# Mutating a minibinder against a fungal tyrosine phosphatase

A phenylalanine on a surface loop marks one end of the site on this target, a protein tyrosine phosphatase from Helotiales. From there the site runs across neighbouring loops, a strand and a pair of helices. A 92-residue minibinder covers it, mainly with its first and third helices.

Target sequence: MSTEPISVLFVCLGNICRSTMAEGIFRSMVSQGPYASLISNVDSCGTFIPVSINDFKNFEYIFAMDSNNLEDLLSLKQRTEGKAKVMLFGEYAGGSSPEEVDDPYYGGNDGFKAAYEQCTRFSKNFLKSTFPDVEK

Starting binder: SSEKAQQKLDKKRAKKLLKEYLKMIDQLEKDVKEYSKDDPKKSKEAVKEVKNAKKELIKSVKEQKISTPKELQNLYKNIMSNLFEKLFEILN

This is the structural model for those sequences.
Amino acid sequence: MSTEPISVLFVCLGNICRSTMAEGIFRSMVSQGPYASLISNVDSCGTFIPVSINDFKNFEYIFAMDSNNLEDLLSLKQRTEGKAKVMLFGEYAGGSSPEEVDDPYYGGNDGFKAAYEQCTRFSKNFLKSTFPDVEK
Amino acid sequence: SSEKAQQKLDKKRAKKLLKEYLKMIDQLEKDVKEYSKDDPKKSKEAVKEVKNAKKELIKSVKEQKISTPKELQNLYKNIMSNLFEKLFEILN
């Protein structure tokens, strides 16, 4: 059983709102709950600070905000032997199928609300699933 | 010559990107206000933090003499992730 804290990277390649939103919400949830000692690093990247080969070695989880992000990350991962688990953040949606986080800046009235609710729910579900003995 | 031309291009691109970031923060302020409209005290507090993040971005660009898109994105990312951390505390 590993006692080492984990690190998490959020990635979107379009509008950087989604990844910074996820980063901030996740960090707040970690710091306000019983997870502070279990998470060592939370970060995000975007267009001008892209995912690097070293990120696959330095992070335990790299969360893609949508399937296009995921495809790009999986293609890049093939070039490295890093340990990072690369997956949709929405795998932690809590339902029967994964969700994608749509760009809140593009589209209708509920873009911000939908993305904010998704990032909150996925963060909660991830922490509960990953650290089931700690969660309250 | 070539280096000077690249620096000029980077500065132009950074100015354009900053305008887009400021527009995005303006939209976020509207979205946060609408999202929190049923709790006026939380709404006022949340909107204030969005406005503070906008002011911080503008001030920091000047103080740090940000002149490339990479520098600007790094500054923006840090400000926005901190903003969303605060917004979560206020709204949840």

Every structure and every effect on binding described here is computed, and none is measured. Each mutant is built on and compared with the parent, meaning the best design so far.

## 1. Gln27Leu

Gln27Leu yields a binder that is predicted to grip the target less firmly than the parent. Both side chains lie against the target's Tyr105 from helix 1, so the local contact survives. The losses are farther off: binder Leu17 and Pro69 leave the target's Phe48, and binder Gln73 loses its hydrogen bond to that residue's backbone. The binder may have shifted, and a new contact between its Phe88 and the target's Gln32 apparently does not compensate. The mutation is dropped.

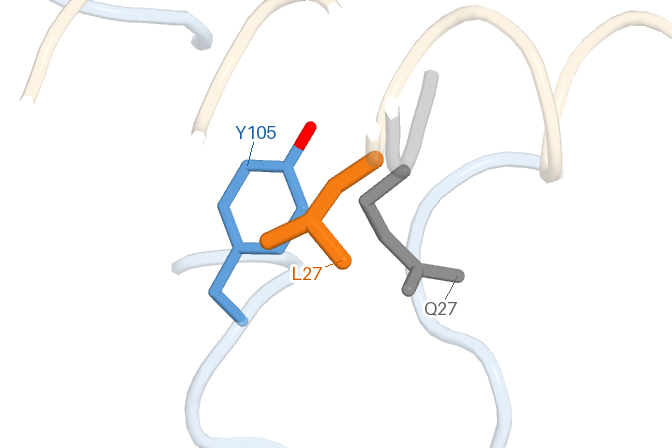
Gln27Leu beside target Tyr105, with the old side chain gray, the new one orange and target residues blue, as in all the close-ups. These views use one predicted model apiece and draw its polar contacts as dashes; the description keeps to bonds found in a majority of the models.

## 2. Lys70Gln

After Lys70Gln, the binder is expected to show about the same affinity as the parent. In helix 3, lysine and glutamine alike only graze the target's Phe48 and Ile49. A positive charge seems to offer little beside these nonpolar residues, and the parent stays.

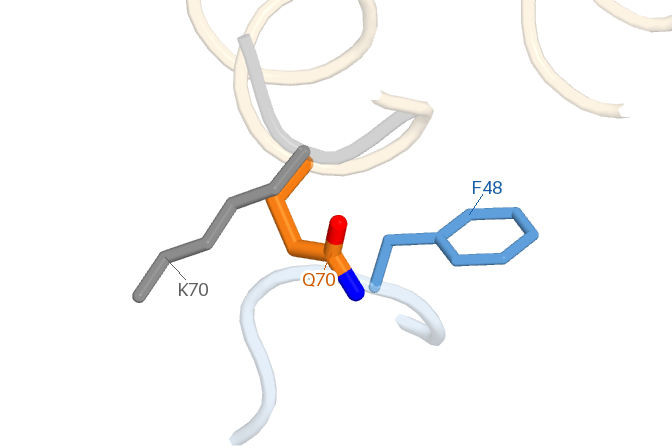
Lys70Gln with target Phe48.

## 3. Glu89Arg

Computed for Glu89Arg: essentially unaltered binding. Near the end of helix 3, the glutamate skims the target's Ser28 and Gln32. Arginine adds an equally faint touch on target Ser31, while binder Phe84 gains contact with target Gly24. Indifference to a charge reversal suggests a position that mostly faces solvent. The mutation is not kept.

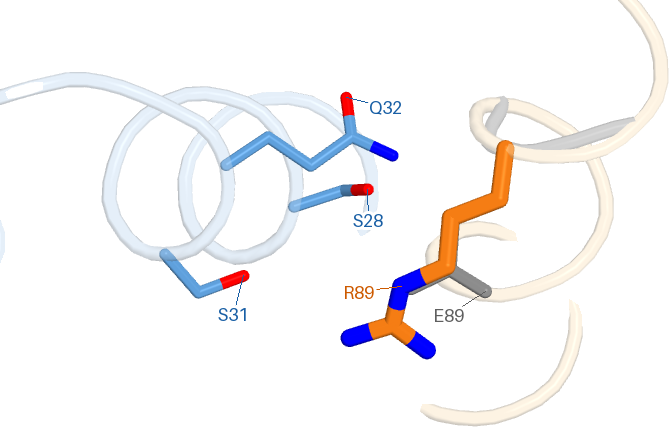
Glu89Arg with target Ser28, Ser31 and Gln32.

## 4. Tyr21Ala

The Tyr21Ala mutant is predicted to bind about as tightly as the parent. The helix 1 tyrosine only brushes the target's Ile16, and alanine makes no lasting contact. Even a large aromatic ring can be dispensable when it sits on the fringe. The parent is unchanged.

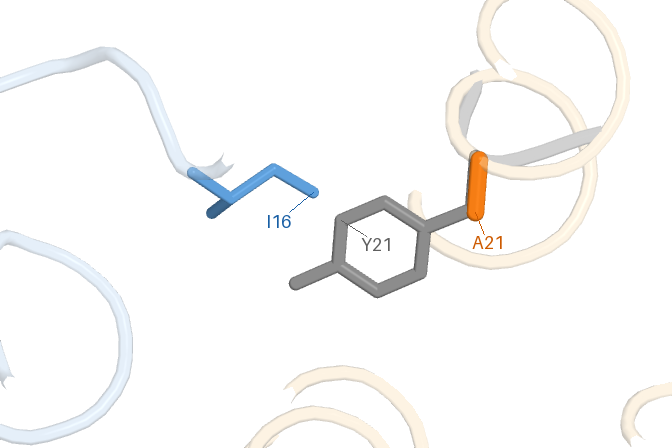
Tyr21Ala with target Ile16.

## 5. Gln73Arg

Introduced into the binder, Gln73Arg compromises the predicted affinity. From helix 3, the glutamine rests against the target's Phe48 and Ile49 and hydrogen-bonds to the backbone of Phe48. Arginine retains only the Ile49 contact. Binder Leu17 and Pro69 also let go of target Phe48, and binder Asn74 of target Ile49, although binder Lys77 gains a salt bridge to target Glu23.

Arginine is long and its side chain donates hydrogen bonds rather than accepting them, which probably suits this loop poorly. The mutant is discarded.

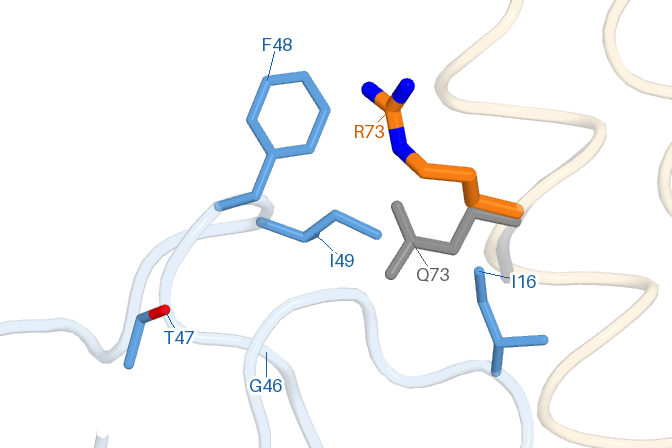
Gln73Arg with target Ile16, Gly46, Thr47, Phe48 and Ile49.

## 6. Asp31Trp + Phe88Leu + Leu91Val

Asp31Trp + Phe88Leu + Leu91Val yields a binder with a weaker modelled grip than the parent. In helix 1, Trp31 extends the aspartate's contact with target Phe112 to Asn109, Lys113 and Tyr116. Other helix 1 contacts rearrange: binder Met24 and Gln27 reach target Phe112, while binder Val32 and Tyr35 lose it.

In helix 3, Phe88 nestles among the target's Ile25, Ser28, Met29 and Thr120, whereas Leu88 meets only Tyr116. Position 91 grazes that tyrosine before and after. Vacating the largely nonpolar patch at 88 is a plausible cost, but the mutations cannot be judged separately, and none is kept.

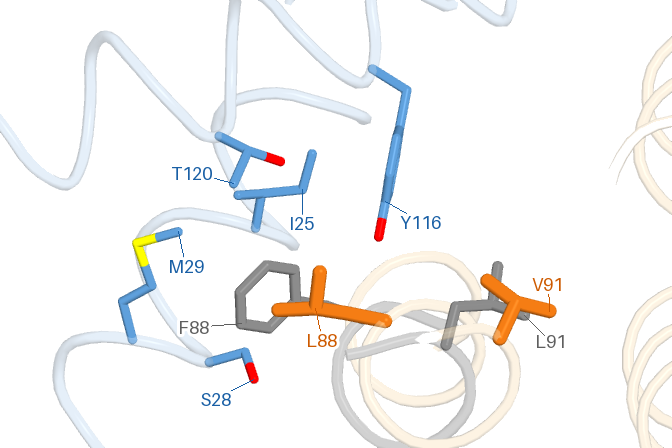
Phe88Leu and Leu91Val with target Ile25, Ser28, Met29, Tyr116 and Thr120.

## 7. Leu87His

After Leu87His, the binder shows a large predicted loss in affinity. Either residue in this helix 3 position has only marginal contact with the target's Tyr116, so direct contacts do not explain the drop. Elsewhere, binder Tyr35 and Asn92 lose their hold on target Tyr116, and binder Val32 leaves target Phe112. Gains include a hydrogen bond from the backbone of binder Phe88 to the same tyrosine.

One possibility is that leucine supports the packing of the binder's own helices, which a polar histidine disturbs. Leu87 stays.

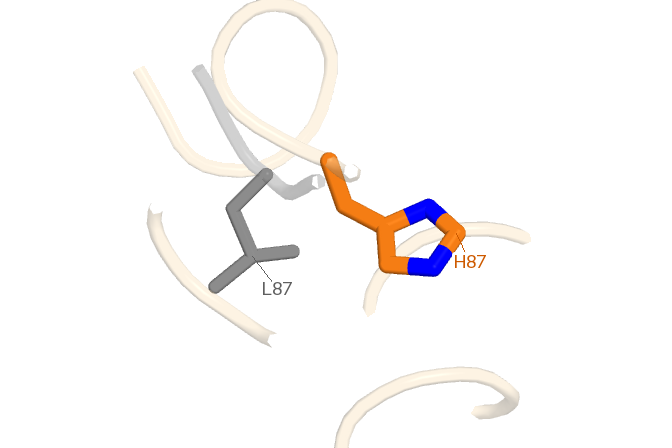
Leu87His, with no target residue near enough to be drawn.

## 8. Gln27Glu + Val32Arg + Glu89Gln

Computed for Gln27Glu + Val32Arg + Glu89Gln: weaker binding than the parent. Position 27 trades the target's Tyr105 for Phe112. Val32 leans on that phenylalanine, but Arg32 finds no stable partner, and binder Tyr35 loses both Phe112 and Tyr116 of the target. Position 89 stays peripheral.

Binder Glu20 gains a hydrogen bond to target Tyr105, and binder Met24 gains contacts too. Still, disturbed packing around Phe112 may outweigh these, though no single mutation can be blamed. The set is dropped.

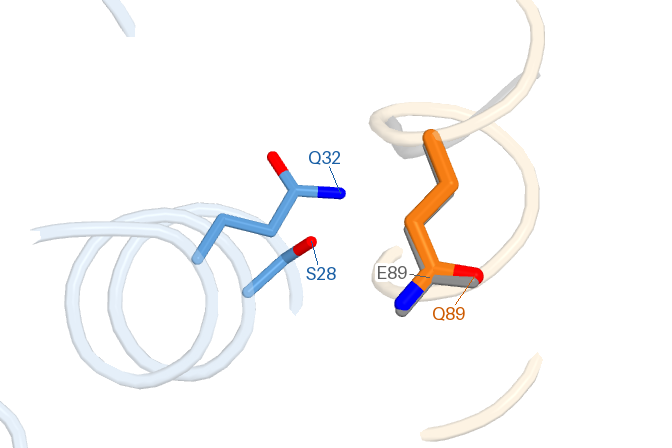
Glu89Gln with target Ser28 and Gln32.

## 9. Glu85Ser

The complex with the Glu85Ser mutant is predicted to hold together about as tightly as the parent's. The helix 3 glutamate lies along the target's Gly24, Arg27 and Ser28, forming a salt bridge with the arginine. Serine gives up the bridge, but hydrogen-bonds to the backbone of target Gly24 and, through its own backbone, to target Ser28. Binder Ser81 takes up a hydrogen bond to target Arg27.

These exchanges may cancel, since exposed salt bridges often contribute little. The parent stays.

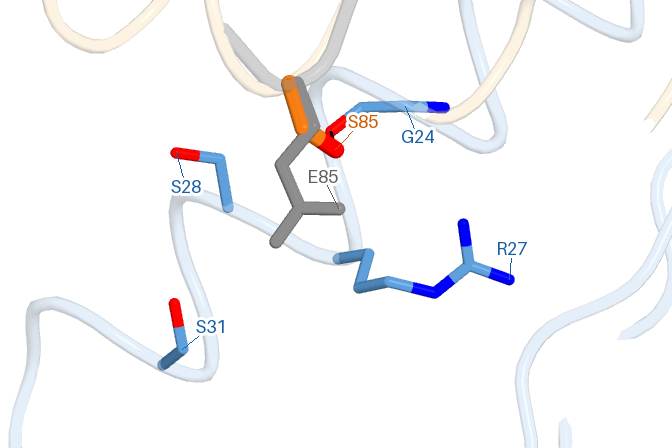
Glu85Ser with target Gly24, Arg27, Ser28 and Ser31.

## 10. Phe84Leu

Introduced into the binder, Phe84Leu severely compromises the predicted affinity. The phenylalanine projects from helix 3 onto the target's Thr20 and Met21, while leucine reaches only Met21. Binder Pro69 also slips off target Phe48. Both side chains are hydrophobic, so the likely difference is size and shape: leucine may leave space that a broad ring fills. Phe84 is retained.

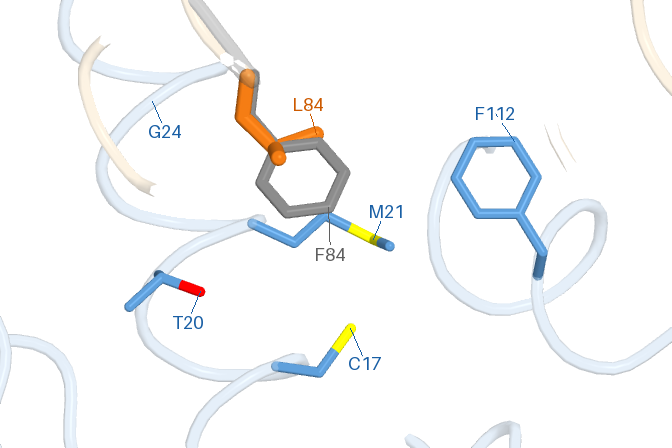
Phe84Leu with target Cys17, Thr20, Met21, Gly24 and Phe112.

## 11. Gln73Glu

Gln73Glu yields a binder that is predicted to grip the target more firmly than the parent. Where glutamine hydrogen-bonds to the backbone of target Phe48, glutamate bonds to the backbone of Thr47, Phe48 and Ile49, and fits against Ile16, Gly46, Thr47 and Phe48. Binder Lys77 adds a hydrogen bond to the backbone of target Ser44, and binder Phe84 meets target Gly24.

The loop probably presents a run of backbone NH groups, a natural cradle for a carboxylate. That would also account for the result with arginine. This mutant becomes the parent.

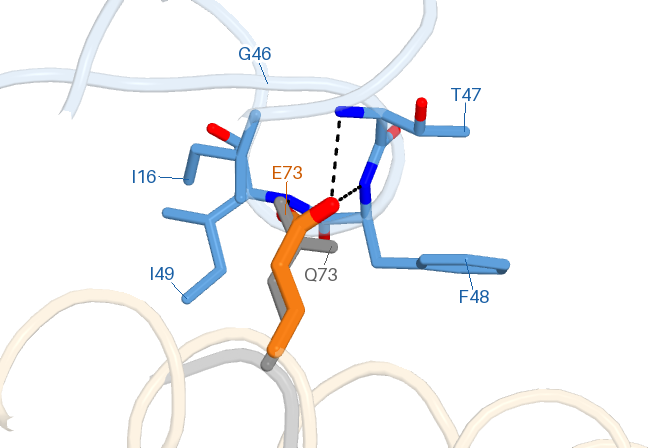
Gln73Glu with target Ile16, Gly46, Thr47, Phe48 and Ile49.

## 12. Glu89Arg

After Glu89Arg, now made alongside Glu73, the predicted affinity is on a par with the parent's. Arginine again merely skirts the target's Ser28, Ser31 and Gln32. A hydrogen bond appears between binder Tyr35 and target Glu117, without evident benefit. Position 89 seems permissive in both backgrounds, and the mutation is left behind.

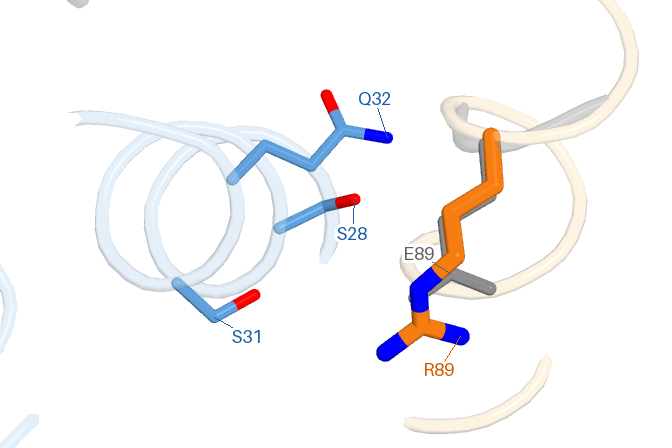
Glu89Arg in the Glu73 background, with target Ser28, Ser31 and Gln32.

## 13. Tyr76Phe

Computed for Tyr76Phe: little or no change in binding. Both rings sit against the target's Ile16 from helix 3. The mutation removes only a hydroxyl, so the ring presumably supplies what this nonpolar contact needs. The parent keeps its tyrosine.

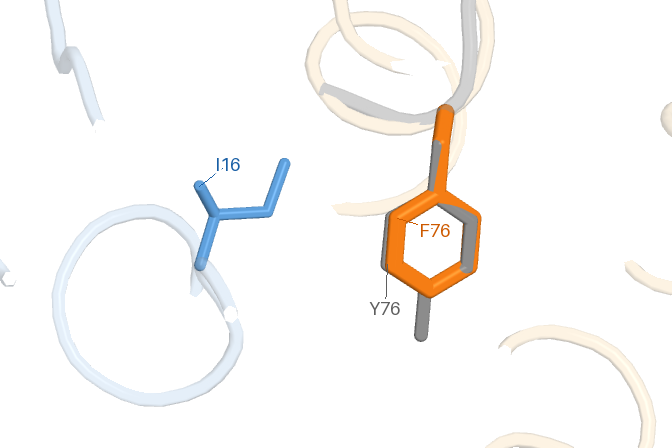
Tyr76Phe with target Ile16.

## 14. Asn74Ser + Lys77Glu + Glu85Asn

The Asn74Ser + Lys77Glu + Glu85Asn mutant is predicted to bind less tightly than the parent. All these positions lie in helix 3. Lys77 forms a salt bridge with the target's Asp43, whereas Glu77, although it hydrogen-bonds to target Ser44, brings negative charge close to Asp43 and Glu23. Ser74 keeps little of the asparagine's contact with target Ile49. Asn85 loses the bridge to target Arg27 and adds a hydrogen bond to target Ser28.

Repulsion at 77 is the most suggestive explanation, particularly as serine at 85 loses the same bridge without penalty, but no mutant isolates it. The set is discarded.

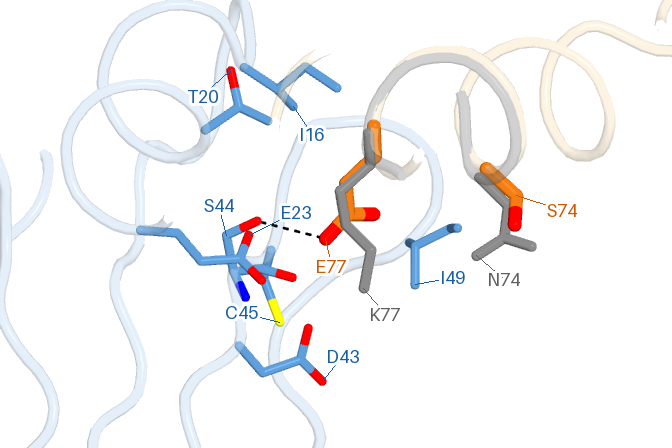
Lys77Glu and Asn74Ser with target Ile16, Thr20, Glu23, Asp43, Ser44 and Ile49.

## 15. Phe84Trp

Introduced into the binder, Phe84Trp roughly conserves the predicted affinity. Tryptophan preserves the contacts with target Thr20, Met21 and Gly24 and extends to Phe112 and Tyr116. Binder Leu91 also settles against that tyrosine. Taken with the leucine result, this suggests that the position needs a large aromatic side chain, and that phenylalanine is already large enough. The parent stays.

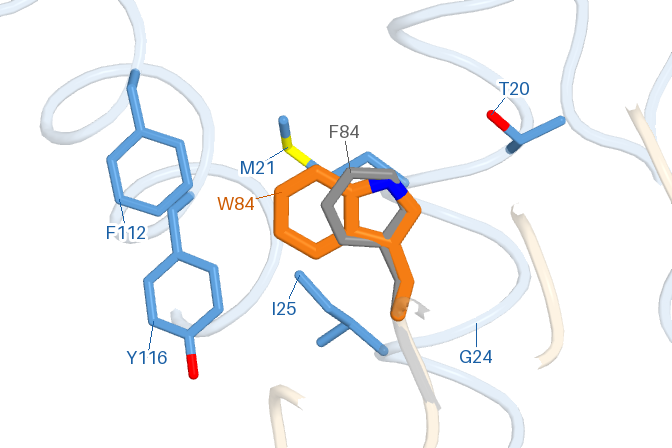
Phe84Trp with target Thr20, Met21, Gly24, Ile25, Phe112 and Tyr116.

## 16. Asp31Ser

Asp31Ser yields a binder whose modelled grip is about as firm as the parent's. Serine keeps the contact with target Phe112 and hydrogen-bonds to target Asn109, which binder Gln27 and Glu34 now reach as well. Meanwhile, binder Lys77 loses its bond to the backbone of target Ser44. Gains and losses may offset each other, and the mutation is not carried forward.

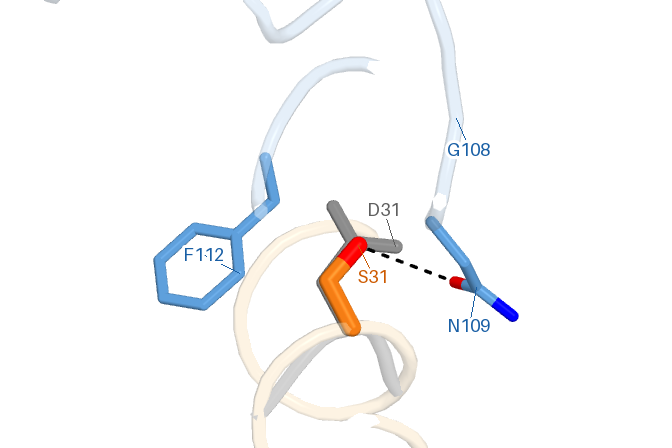
Asp31Ser with target Gly108, Asn109 and Phe112.

## 17. Lys70Gln + Leu72Ala + Ser81Val

After Lys70Gln + Leu72Ala + Ser81Val, the binder shows a predicted gain in affinity over the parent. All these changes are in helix 3. In this parent, Lys70 lies against the target's Phe48 and Ile49, and Gln70 keeps only Phe48. Position 72 has no persistent target contact either way. Val81 gives up serine's hydrogen bond to target Arg27, stays against Glu23 and adds Thr20.

Valine's methyl groups may fit the target helix more snugly. Lys70Gln alone is neutral in the starting background, but that does not separate the effects at 72 and 81, so the credit belongs to the set. This mutant becomes the parent.

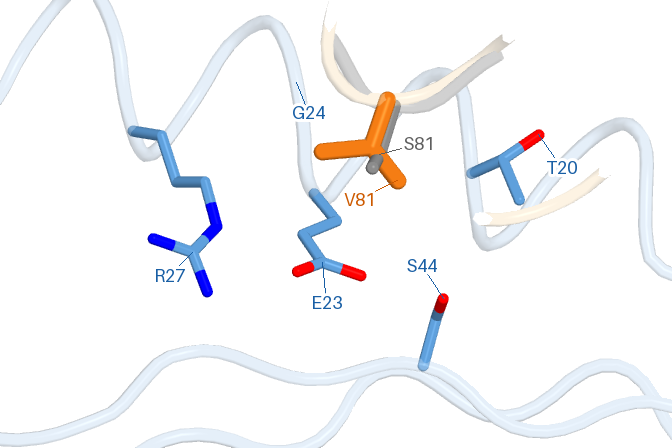
Ser81Val with target Thr20, Glu23, Gly24, Arg27 and Ser44.

## The resulting design

The best design overall carries Lys70Gln + Leu72Ala + Gln73Glu + Ser81Val. It is predicted to bind far better than the starting design, and its interface is modelled with confidence.

Final binder: SSEKAQQKLDKKRAKKLLKEYLKMIDQLEKDVKEYSKDDPKKSKEAVKEVKNAKKELIKSVKEQKISTPQEAENLYKNIMVNLFEKLFEILN

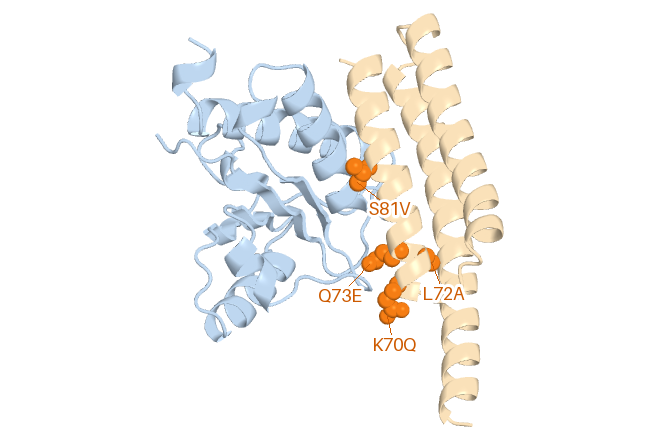
The whole final complex, with the target pale blue, the binder pale orange and side chains that differ from the start as orange spheres.

## What this target wants from a binder

The predictions favor a carboxylate at binder position 73, facing the backbone of the target's Thr47 to Ile49 loop, and a large aromatic at 84, over target Met21 and Gly24. With less direct evidence, they favor lysine at 77 beside target Asp43, phenylalanine at 88 against target Ile25 and Met29, and Val32 and Tyr35 around target Phe112. Valine at 81 is favored as part of a set with Gln70 and Ala72.

They also favor keeping the binder's Gln27 and Leu87, although direct contacts explain neither preference well. Binder positions 21, 31, 76, 85 and 89 each accept at least one substitution with little predicted effect.

The changes to avoid, by these predictions, are arginine at 73, leucine at 27 or 84 and histidine at 87. Negative charge facing the target's Glu23 and Asp43 is probably unwelcome too, as is thinning the nonpolar packing at binder positions 32 and 88.